Designing a minibinder for a Sinomonas atrocyanea lipoprotein

How does a small protein grip a surface where serines, threonines and charged groups lie among hydrophobic side chains? Polar groups give up favorable contacts with water when they are covered, while hydrophobic ones need a partner of matching shape. This mostly helical site on a lipoprotein from Sinomonas atrocyanea poses both problems to a 94-residue binder.

Target sequence: MLVPALLTAAALGLSGCSAQLSTKDSCAQYQSIEKNVSTLGGTPSSSQVSGVASQMGTLAQKASDDVKKDIAAIAEGLEGYANGDQSALSTSKVSGAVSHLHTVCSAG

Starting binder sequence: MSRDELLKLFKKFQRAMEKNEDNVEEQIKALKEFLSYLKEEMEKDDDSDEEDIEILKEILKILSNEGSKESAQQYLLAILLFILKLWYKARQKN

Here is the predicted structure of the unmutated complex.
């Protein structure tokens, strides 16, 4: 009798199914983005800002529901700023997202 | 400075931004108050990096001297990135 449990694709399917990160893993990846930001100079270039925004946006696509909207709001603010909309960072949406995200991630 | 202290301070700033969403002058005032209080707390803390305190002093000087909406908006990115750097540094201590 053959063992039909050779669905190695099931184990690999987790990586291919766009599984949502846990809140803990979402916070850890956000903190890695913070580390990258800490290496920037005081006046980062537009392409460096866009790079941070892209990292945040990619994380937001897979982040847990607890933090997904916060990370997305920060990403949108940074991208808008990098594209010439300087008011994109001055909204209460961005400051509220930063506040809430760091509250959630500090609980760990 | 601990991350909990920084978060408490930032939350006060965030609430002021919410209350004054349509009033740029009050938003600039809230930002200057936040940065001034942050500077005072960092100056009390022996672990604070003197270079970071000097950057903060320079930002405050610019905001006080320029006072325009465009000037404040130009520095919001730098201030956000500086705050994220401080958050990272605070995590490294705890």

All structures and binding changes here are computed predictions, and none is measured. Edited residues always belong to the binder, and the residues they touch belong to the target.

Trial 1. In the starting design, Leu76 in helix 4 rests against target Ser90. What does changing leucine 76 to alanine do to predicted affinity?

Result: It raises predicted affinity greatly, and the edit is kept. Ala76 only grazes Tyr81, Leu89 and Ser90, while binder Met17 gains a contact with Thr91. The smaller side chain probably lets the binder settle more comfortably against the target.

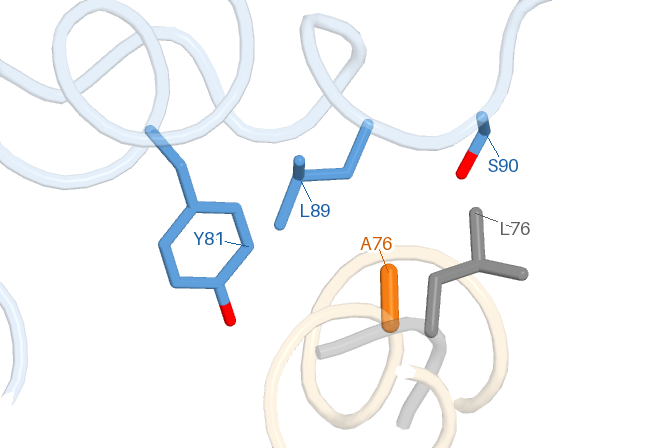
Leucine 76 to alanine, with the old side chain in gray, the new one in orange, and target Tyr81, Leu89 and Ser90 in blue. Only one of the repeated predictions is pictured each time, with dashes for its possible hydrogen bonds; the text counts only contacts that most of the models share.

Trial 2. In helix 1, Phe10 touches target Ser95, Val98 and Ser99, and Gln14 touches Ser95, Gly96 and Ser99. Which is predicted to bind more strongly, the best design so far or a variant changing phenylalanine 10 to lysine and glutamine 14 to tyrosine?

Result: The best design so far is predicted to bind far more strongly. The variant cannot be placed reliably on the target. A charge beside Val98 or a bulky ring beside Gly96 could be responsible.

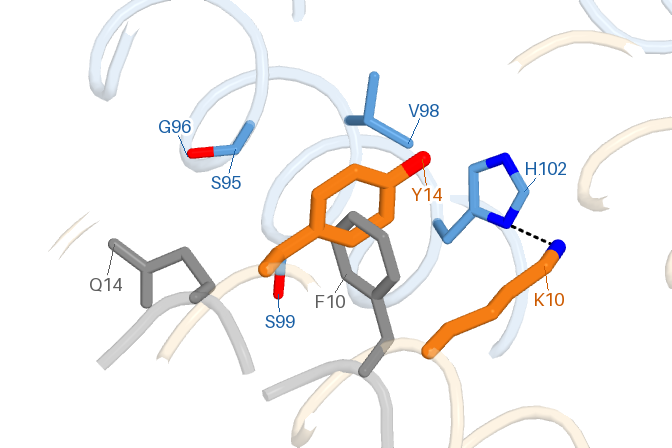
Phenylalanine 10 to lysine and glutamine 14 to tyrosine, with target Ser95, Gly96, Val98 and Ser99.

Trial 3. Gln14 lies along target Ser95, Gly96 and Ser99. True or false: changing glutamine 14 to valine is predicted to favor binding?

Result: False; it is predicted to disfavor binding, so glutamine stays. Val14 still meets both serines but loses Gly96. A side chain that branches near the backbone and cannot hydrogen bond may fit this polar patch poorly.

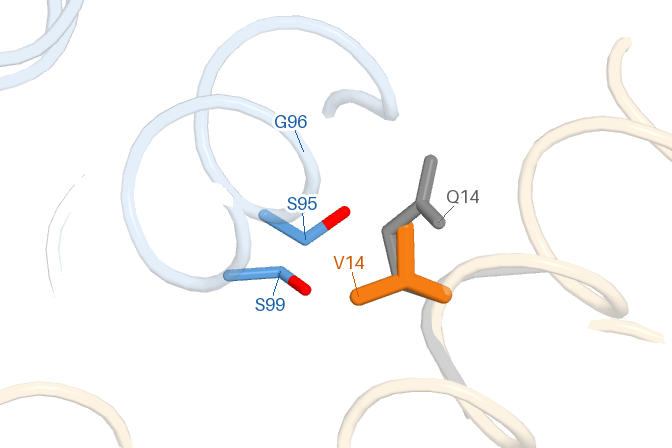
Glutamine 14 to valine, with target Ser95, Gly96 and Ser99.

Trial 4. Leu7 in helix 1 contacts target His102 and Thr103, and Trp87 in helix 4 contacts Val98 and His102. Does changing leucine 7 to methionine and tryptophan 87 to histidine gain or lose computed affinity?

Result: It loses much of its predicted affinity and is set aside. No dependable bound arrangement emerges. Packing around His102 may be disturbed, but this trial cannot say by which edit.

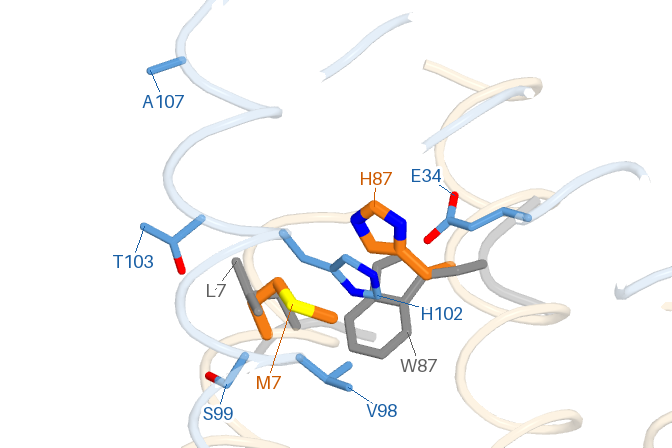
Leucine 7 to methionine and tryptophan 87 to histidine, with target Val98, His102 and Thr103.

Trial 5. Arg3 in helix 1 has no lasting target contact, and Leu80 in helix 4 touches Leu89. What does changing arginine 3 to phenylalanine and leucine 80 to phenylalanine do to modelled affinity?

Result: It raises predicted affinity, and both edits carry forward. Phe3 lies against His102 and Ser106, Phe80 reaches Ile74, Leu78, Leu89 and Val98, and binder Ala76 now presses on Tyr81. Filling the hydrophobic patch around Phe80 is a plausible benefit, though either ring may contribute.

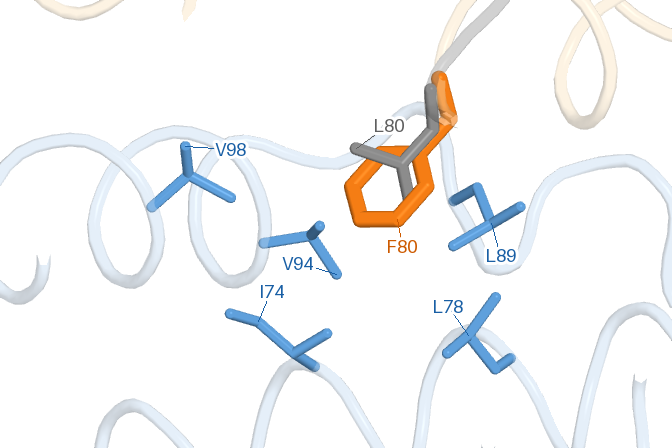
Leucine 80 to phenylalanine, with target Ile74, Leu78, Leu89, Val94 and Val98.

Trial 6. Asn94, at the binder's C-terminus, makes no consistent contact with the target. Which is expected to bind more strongly, the best design so far or a variant changing asparagine 94 to glutamine?

Result: The variant is predicted to be stronger and becomes the best design so far. Gln94 has no steady partner either, although binder Gln73 gains a contact with Gln86. The contacts offer no clear explanation.

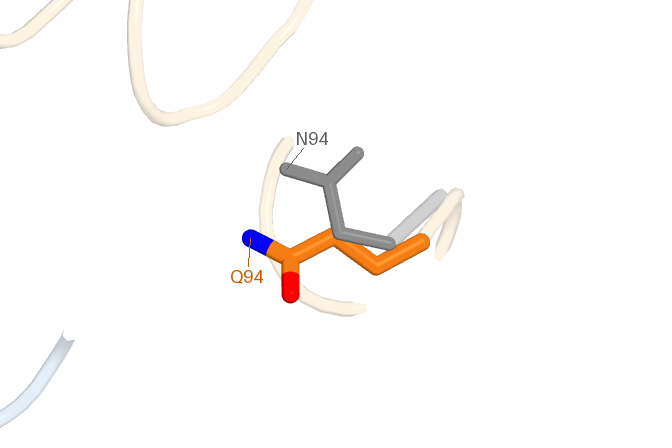
Asparagine 94 to glutamine, with no target residue near enough to draw.

Trial 7. Gln14 meets target Ser95, Gly96 and Ser99, while Trp87 covers Val98 and His102. True or false: changing glutamine 14 to valine and tryptophan 87 to histidine is expected to favor binding?

Result: False; predicted binding is far weaker, and neither edit is kept. Val14 sits by Ser90, Thr91 and Ser95, and His87 hydrogen bonds to Glu34 and His102. Binder Phe3, Leu7 and Phe10 lose Ser106, Thr103 and Val98 respectively, suggesting that helix 1 slips out of place.

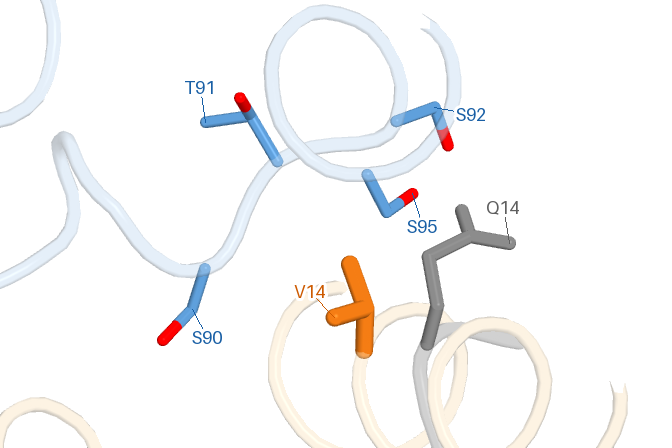
Glutamine 14 to valine, with the old binder laid onto the new pose beside target Ser90, Thr91, Ser92 and Ser95.

Trial 8. In helix 4, Leu77 nestles among target Val49, Tyr81 and Leu89, while Leu84 brushes Tyr30, Glu34, Val37 and His102. Does changing leucine 77 to threonine and leucine 84 to valine gain or lose modelled affinity?

Result: It loses predicted affinity heavily, so both leucines stay. Thr77 keeps the same neighbors and Val84 meets Glu34 and Val37, but binder Met17 loses Thr91 and Ala76 loses Tyr81. The shorter, beta-branched residues may fill the interface less well or destabilize the helix.

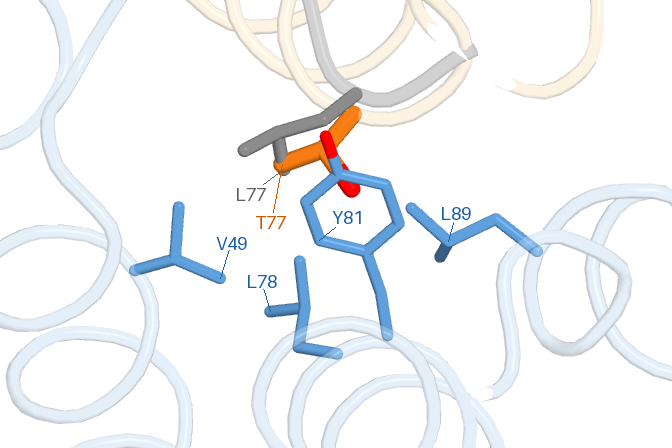
Leucine 77 to threonine, with target Val49, Leu78, Tyr81 and Leu89.

Trial 9. Leu7 touches target His102 and Thr103; Phe10 touches Ser95, Val98 and Ser99; Trp87 touches Val98 and His102. What does changing leucine 7 to methionine, phenylalanine 10 to tyrosine and tryptophan 87 to histidine do to computed affinity?

Result: It lowers predicted affinity sharply, and the edits are dropped. Met7 moves to Val98 and Ser99, Tyr10 retains only Ser95, and His87 hydrogen bonds to Glu34 and His102. Losing the aromatic cover over Val98 may matter, as may the lost hydrogen bond from binder Lys11 to Thr103.

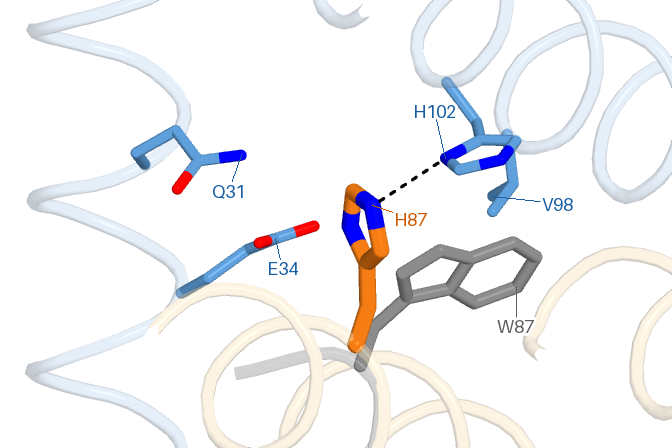
Tryptophan 87 to histidine, with target Gln31, Glu34, Val98 and His102.

Trial 10. Gln14 contacts target Ser95, Gly96 and Ser99, and Ala78 in helix 4 just reaches Gly42. Which is predicted to bind more strongly, the best design so far or a variant changing glutamine 14 to methionine and alanine 78 to valine?

Result: The best design so far holds its place by a wide predicted margin. Met14 loses Ser95, Val78 still only skims Gly42, and binder Met17 and Glu21 no longer rest on Ser92. The end of helix 1 seems to loosen, though either edit could be the cause.

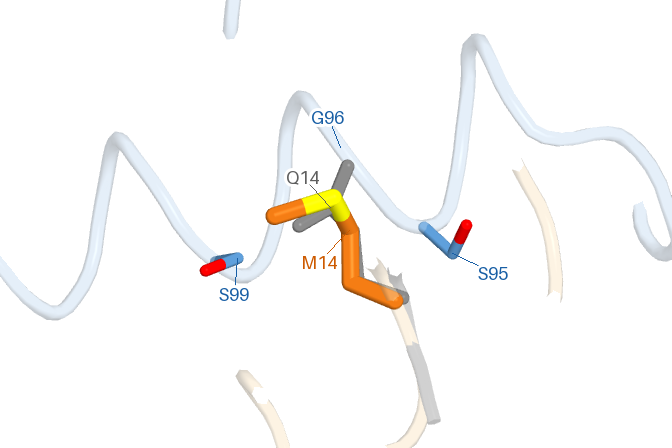
Glutamine 14 to methionine, with target Ser95, Gly96 and Ser99.

Trial 11. Trp87 lies against target Val98 and His102. True or false: changing tryptophan 87 to histidine alone is expected to favor binding?

Result: False; it strongly disfavors predicted binding, and tryptophan stays. His87 hydrogen bonds to Glu34 and His102 but gives up Val98, and binder Lys11 and Met17 lose contacts too. The new bonds apparently cannot replace the broad indole ring. This edit could account for much of the loss in the earlier combinations containing it.

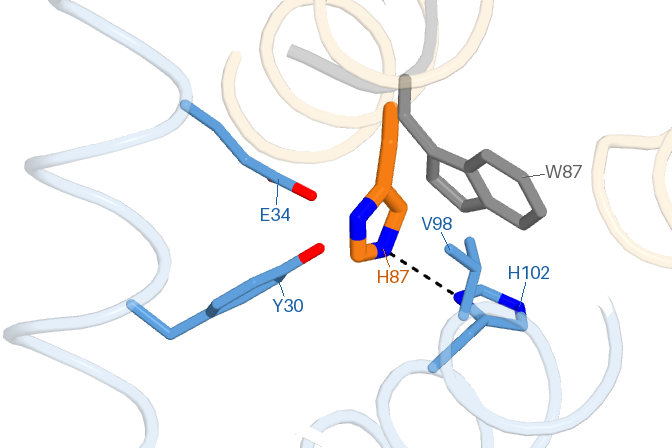
Tryptophan 87 to histidine, with target Tyr30, Glu34, Val98 and His102.

Trial 12. Gln73 in helix 4 makes a backbone hydrogen bond with target Tyr81 and touches Gln86. Does changing glutamine 73 to asparagine gain or lose computed affinity?

Result: Neither; predicted affinity is about the same, and glutamine is retained. Asn73 preserves both interactions, probably because a backbone bond depends little on side chain length.

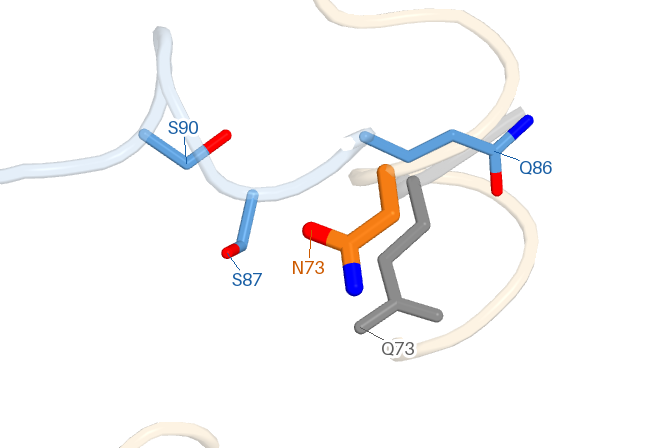
Glutamine 73 to asparagine, with target Gln86, Ser87 and Ser90.

Trial 13. Gln14 meets target Ser95, Gly96 and Ser99; Leu84 grazes Tyr30, Glu34, Val37 and His102; Tyr88, also in helix 4, lies across Glu34, Lys35 and Ser38. What does changing glutamine 14 to asparagine, leucine 84 to lysine and tyrosine 88 to arginine do to modelled affinity?

Result: It lowers predicted affinity greatly, and the variant is discarded. Its position on the target is too uncertain to read contacts from. Burying new positive charges may cost more than attraction to Glu34 repays, but no edit is isolated.

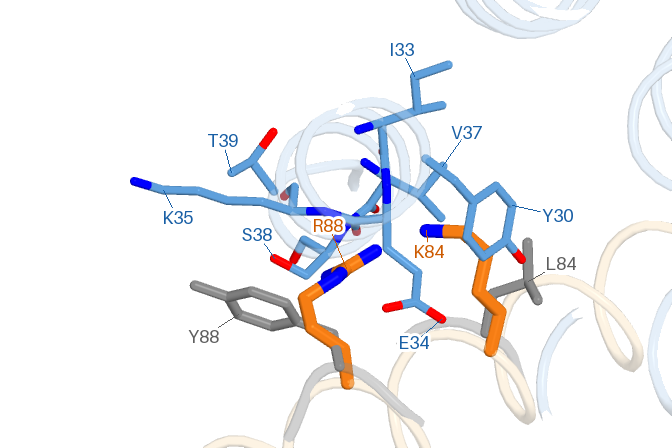
Leucine 84 to lysine and tyrosine 88 to arginine, with the variant laid onto the earlier design's pose near target Glu34, Lys35, Val37 and Ser38.

Trial 14. Leu77 contacts target Val49, Tyr81 and Leu89, and Phe80 contacts Ile74, Leu78, Leu89 and Val98. Which is expected to bind more strongly, the best design so far or a variant changing leucine 77 to glutamine and phenylalanine 80 to tryptophan?

Result: The best design so far is predicted to be much stronger and stays. Gln77 hydrogen bonds to the backbone of Leu78 but loses Leu89, while Trp80 trades Ile74 and Leu78 for Val94 and Ser95. An amide among hydrophobic neighbors, an oversized ring, or both may spoil the fit.

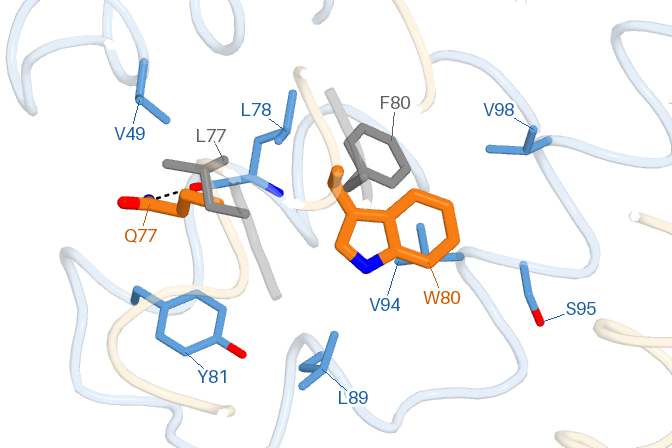
Leucine 77 to glutamine and phenylalanine 80 to tryptophan, with target Val49, Leu78, Tyr81, Leu89 and Val98.

Trial 15. In helix 1, Phe13 brushes target Ser95; Gln14 meets Ser95, Gly96 and Ser99; Met17 meets Thr91 and Ser92. True or false: changing phenylalanine 13 to serine, glutamine 14 to threonine and methionine 17 to threonine is predicted to favor binding?

Result: False; modelled binding weakens greatly, and none is kept. Ser13 and Thr17 have no steady partners, while Thr14 shifts to Ser90 and Thr91 and hydrogen bonds to Ser95. Binder Phe3, Leu7 and Phe10 lose the same contacts as in trial 7, again suggesting a displaced helix.

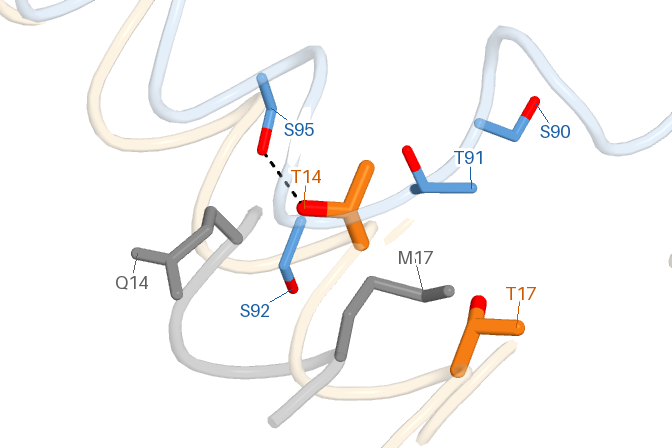
Glutamine 14 to threonine and methionine 17 to threonine, with the old binder laid onto the new pose near target Ser90, Thr91, Ser92 and Ser95.

Trial 16. With Phe3, Phe80 and Gln94 now in the binder, Leu7 still touches target His102 and Thr103, and Trp87 touches Val98 and His102. Does changing leucine 7 to methionine and tryptophan 87 to histidine gain or lose computed affinity here?

Result: It loses a great deal of predicted affinity, again without a reliable bound structure, and is dropped. The intervening gains apparently cannot make up for removing the tryptophan.

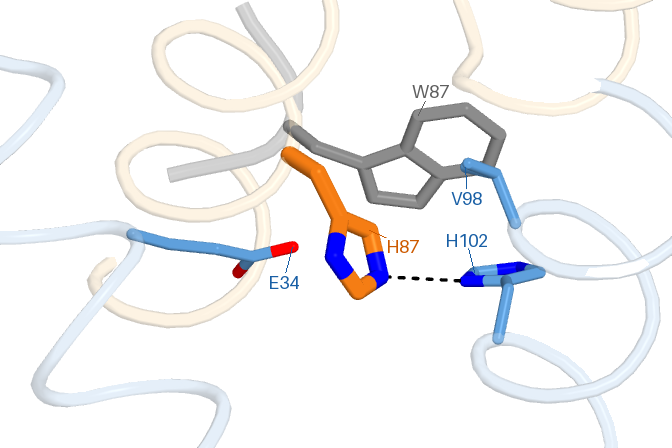
Tryptophan 87 to histidine, with target Glu34, Val98 and His102.

Trial 17. Gln14 rests on target Ser95, Gly96 and Ser99. What does changing glutamine 14 to serine do to modelled affinity?

Result: It leaves predicted affinity about unchanged, so glutamine remains. Ser14 touches Ser95 and hydrogen bonds to the backbone of Ser95 and Gly96, while binder Lys11 adds packing against Thr103. Set beside valine, this suggests that polarity and shape matter more here than length.

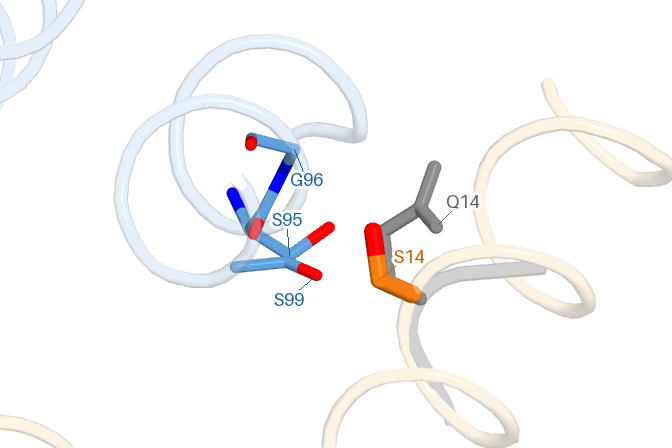
Glutamine 14 to serine, with target Ser95, Gly96 and Ser99.

Trial 18. Leu7 touches target His102 and Thr103, Ile55 in helix 3 has no steady partner, and Arg91 in helix 4 touches Gln31 and forms a salt bridge with Glu34. Which is expected to bind more strongly, the best design so far or a variant changing leucine 7 to methionine, isoleucine 55 to threonine and arginine 91 to methionine?

Result: The variant is predicted to be stronger, and all three edits are kept. Met7 keeps leucine's partners, Thr55 stays out of contact, and Met91 turns to His102 and Cys105. This packing may outweigh losing the salt bridge and binder Lys11's hydrogen bond to Thr103, but no single edit can take the credit.

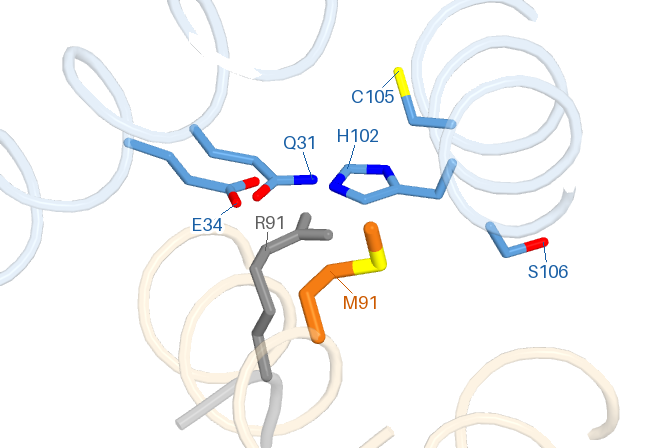
Arginine 91 to methionine, with target Gln31, Glu34, His102, Cys105 and Ser106.

The design from trial 18 is the best overall and is predicted to bind far better than the start. It carries Phe3, Met7, Thr55, Ala76, Phe80, Met91 and Gln94.

Final binder sequence: MSFDELMKLFKKFQRAMEKNEDNVEEQIKALKEFLSYLKEEMEKDDDSDEEDIETLKEILKILSNEGSKESAQQYALAIFLFILKLWYKAMQKQ

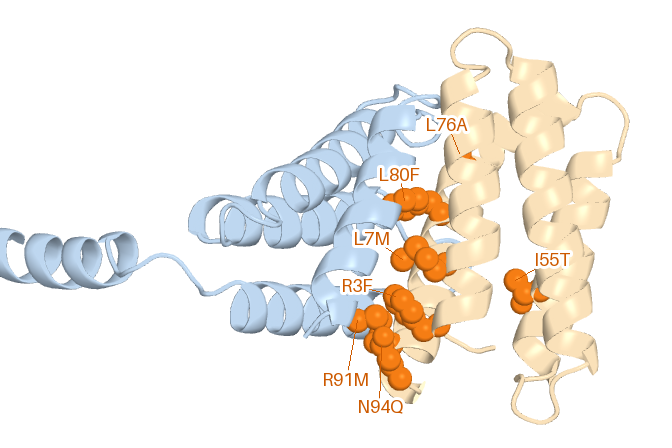
The final complex, with the target in pale blue, the binder in pale orange, and side chains that differ from the start as orange spheres.

What does this target want from a binder? The predictions favor hydrophobic packing from helices 1 and 4. Binder Leu77 and Phe80 cover the patch around target Leu78, Tyr81 and Leu89, with a small alanine beside them at position 76. Binder Phe10 and Trp87 cover target Val98, and the tryptophan's value is shown by a single edit. Binder Phe3, Met7 and Met91 gather around target His102, though they are supported only in combination. Binder Leu81, Leu84 and Tyr88 extend the interface toward target Val37 and Glu34. At binder position 14, polar glutamine or serine suits the surface by target Ser95 and Gly96, and position 73 accepts either amide.

The predictions disfavor leucine at binder position 76, valine at 14 and histidine at 87. Combined edits also caution, less specifically, against charges at 10, 84 and 88, polar residues at 77, tryptophan at 80, and shrinking 13 and 17. They give no support to trading hydrophobic packing for extra hydrogen bonds.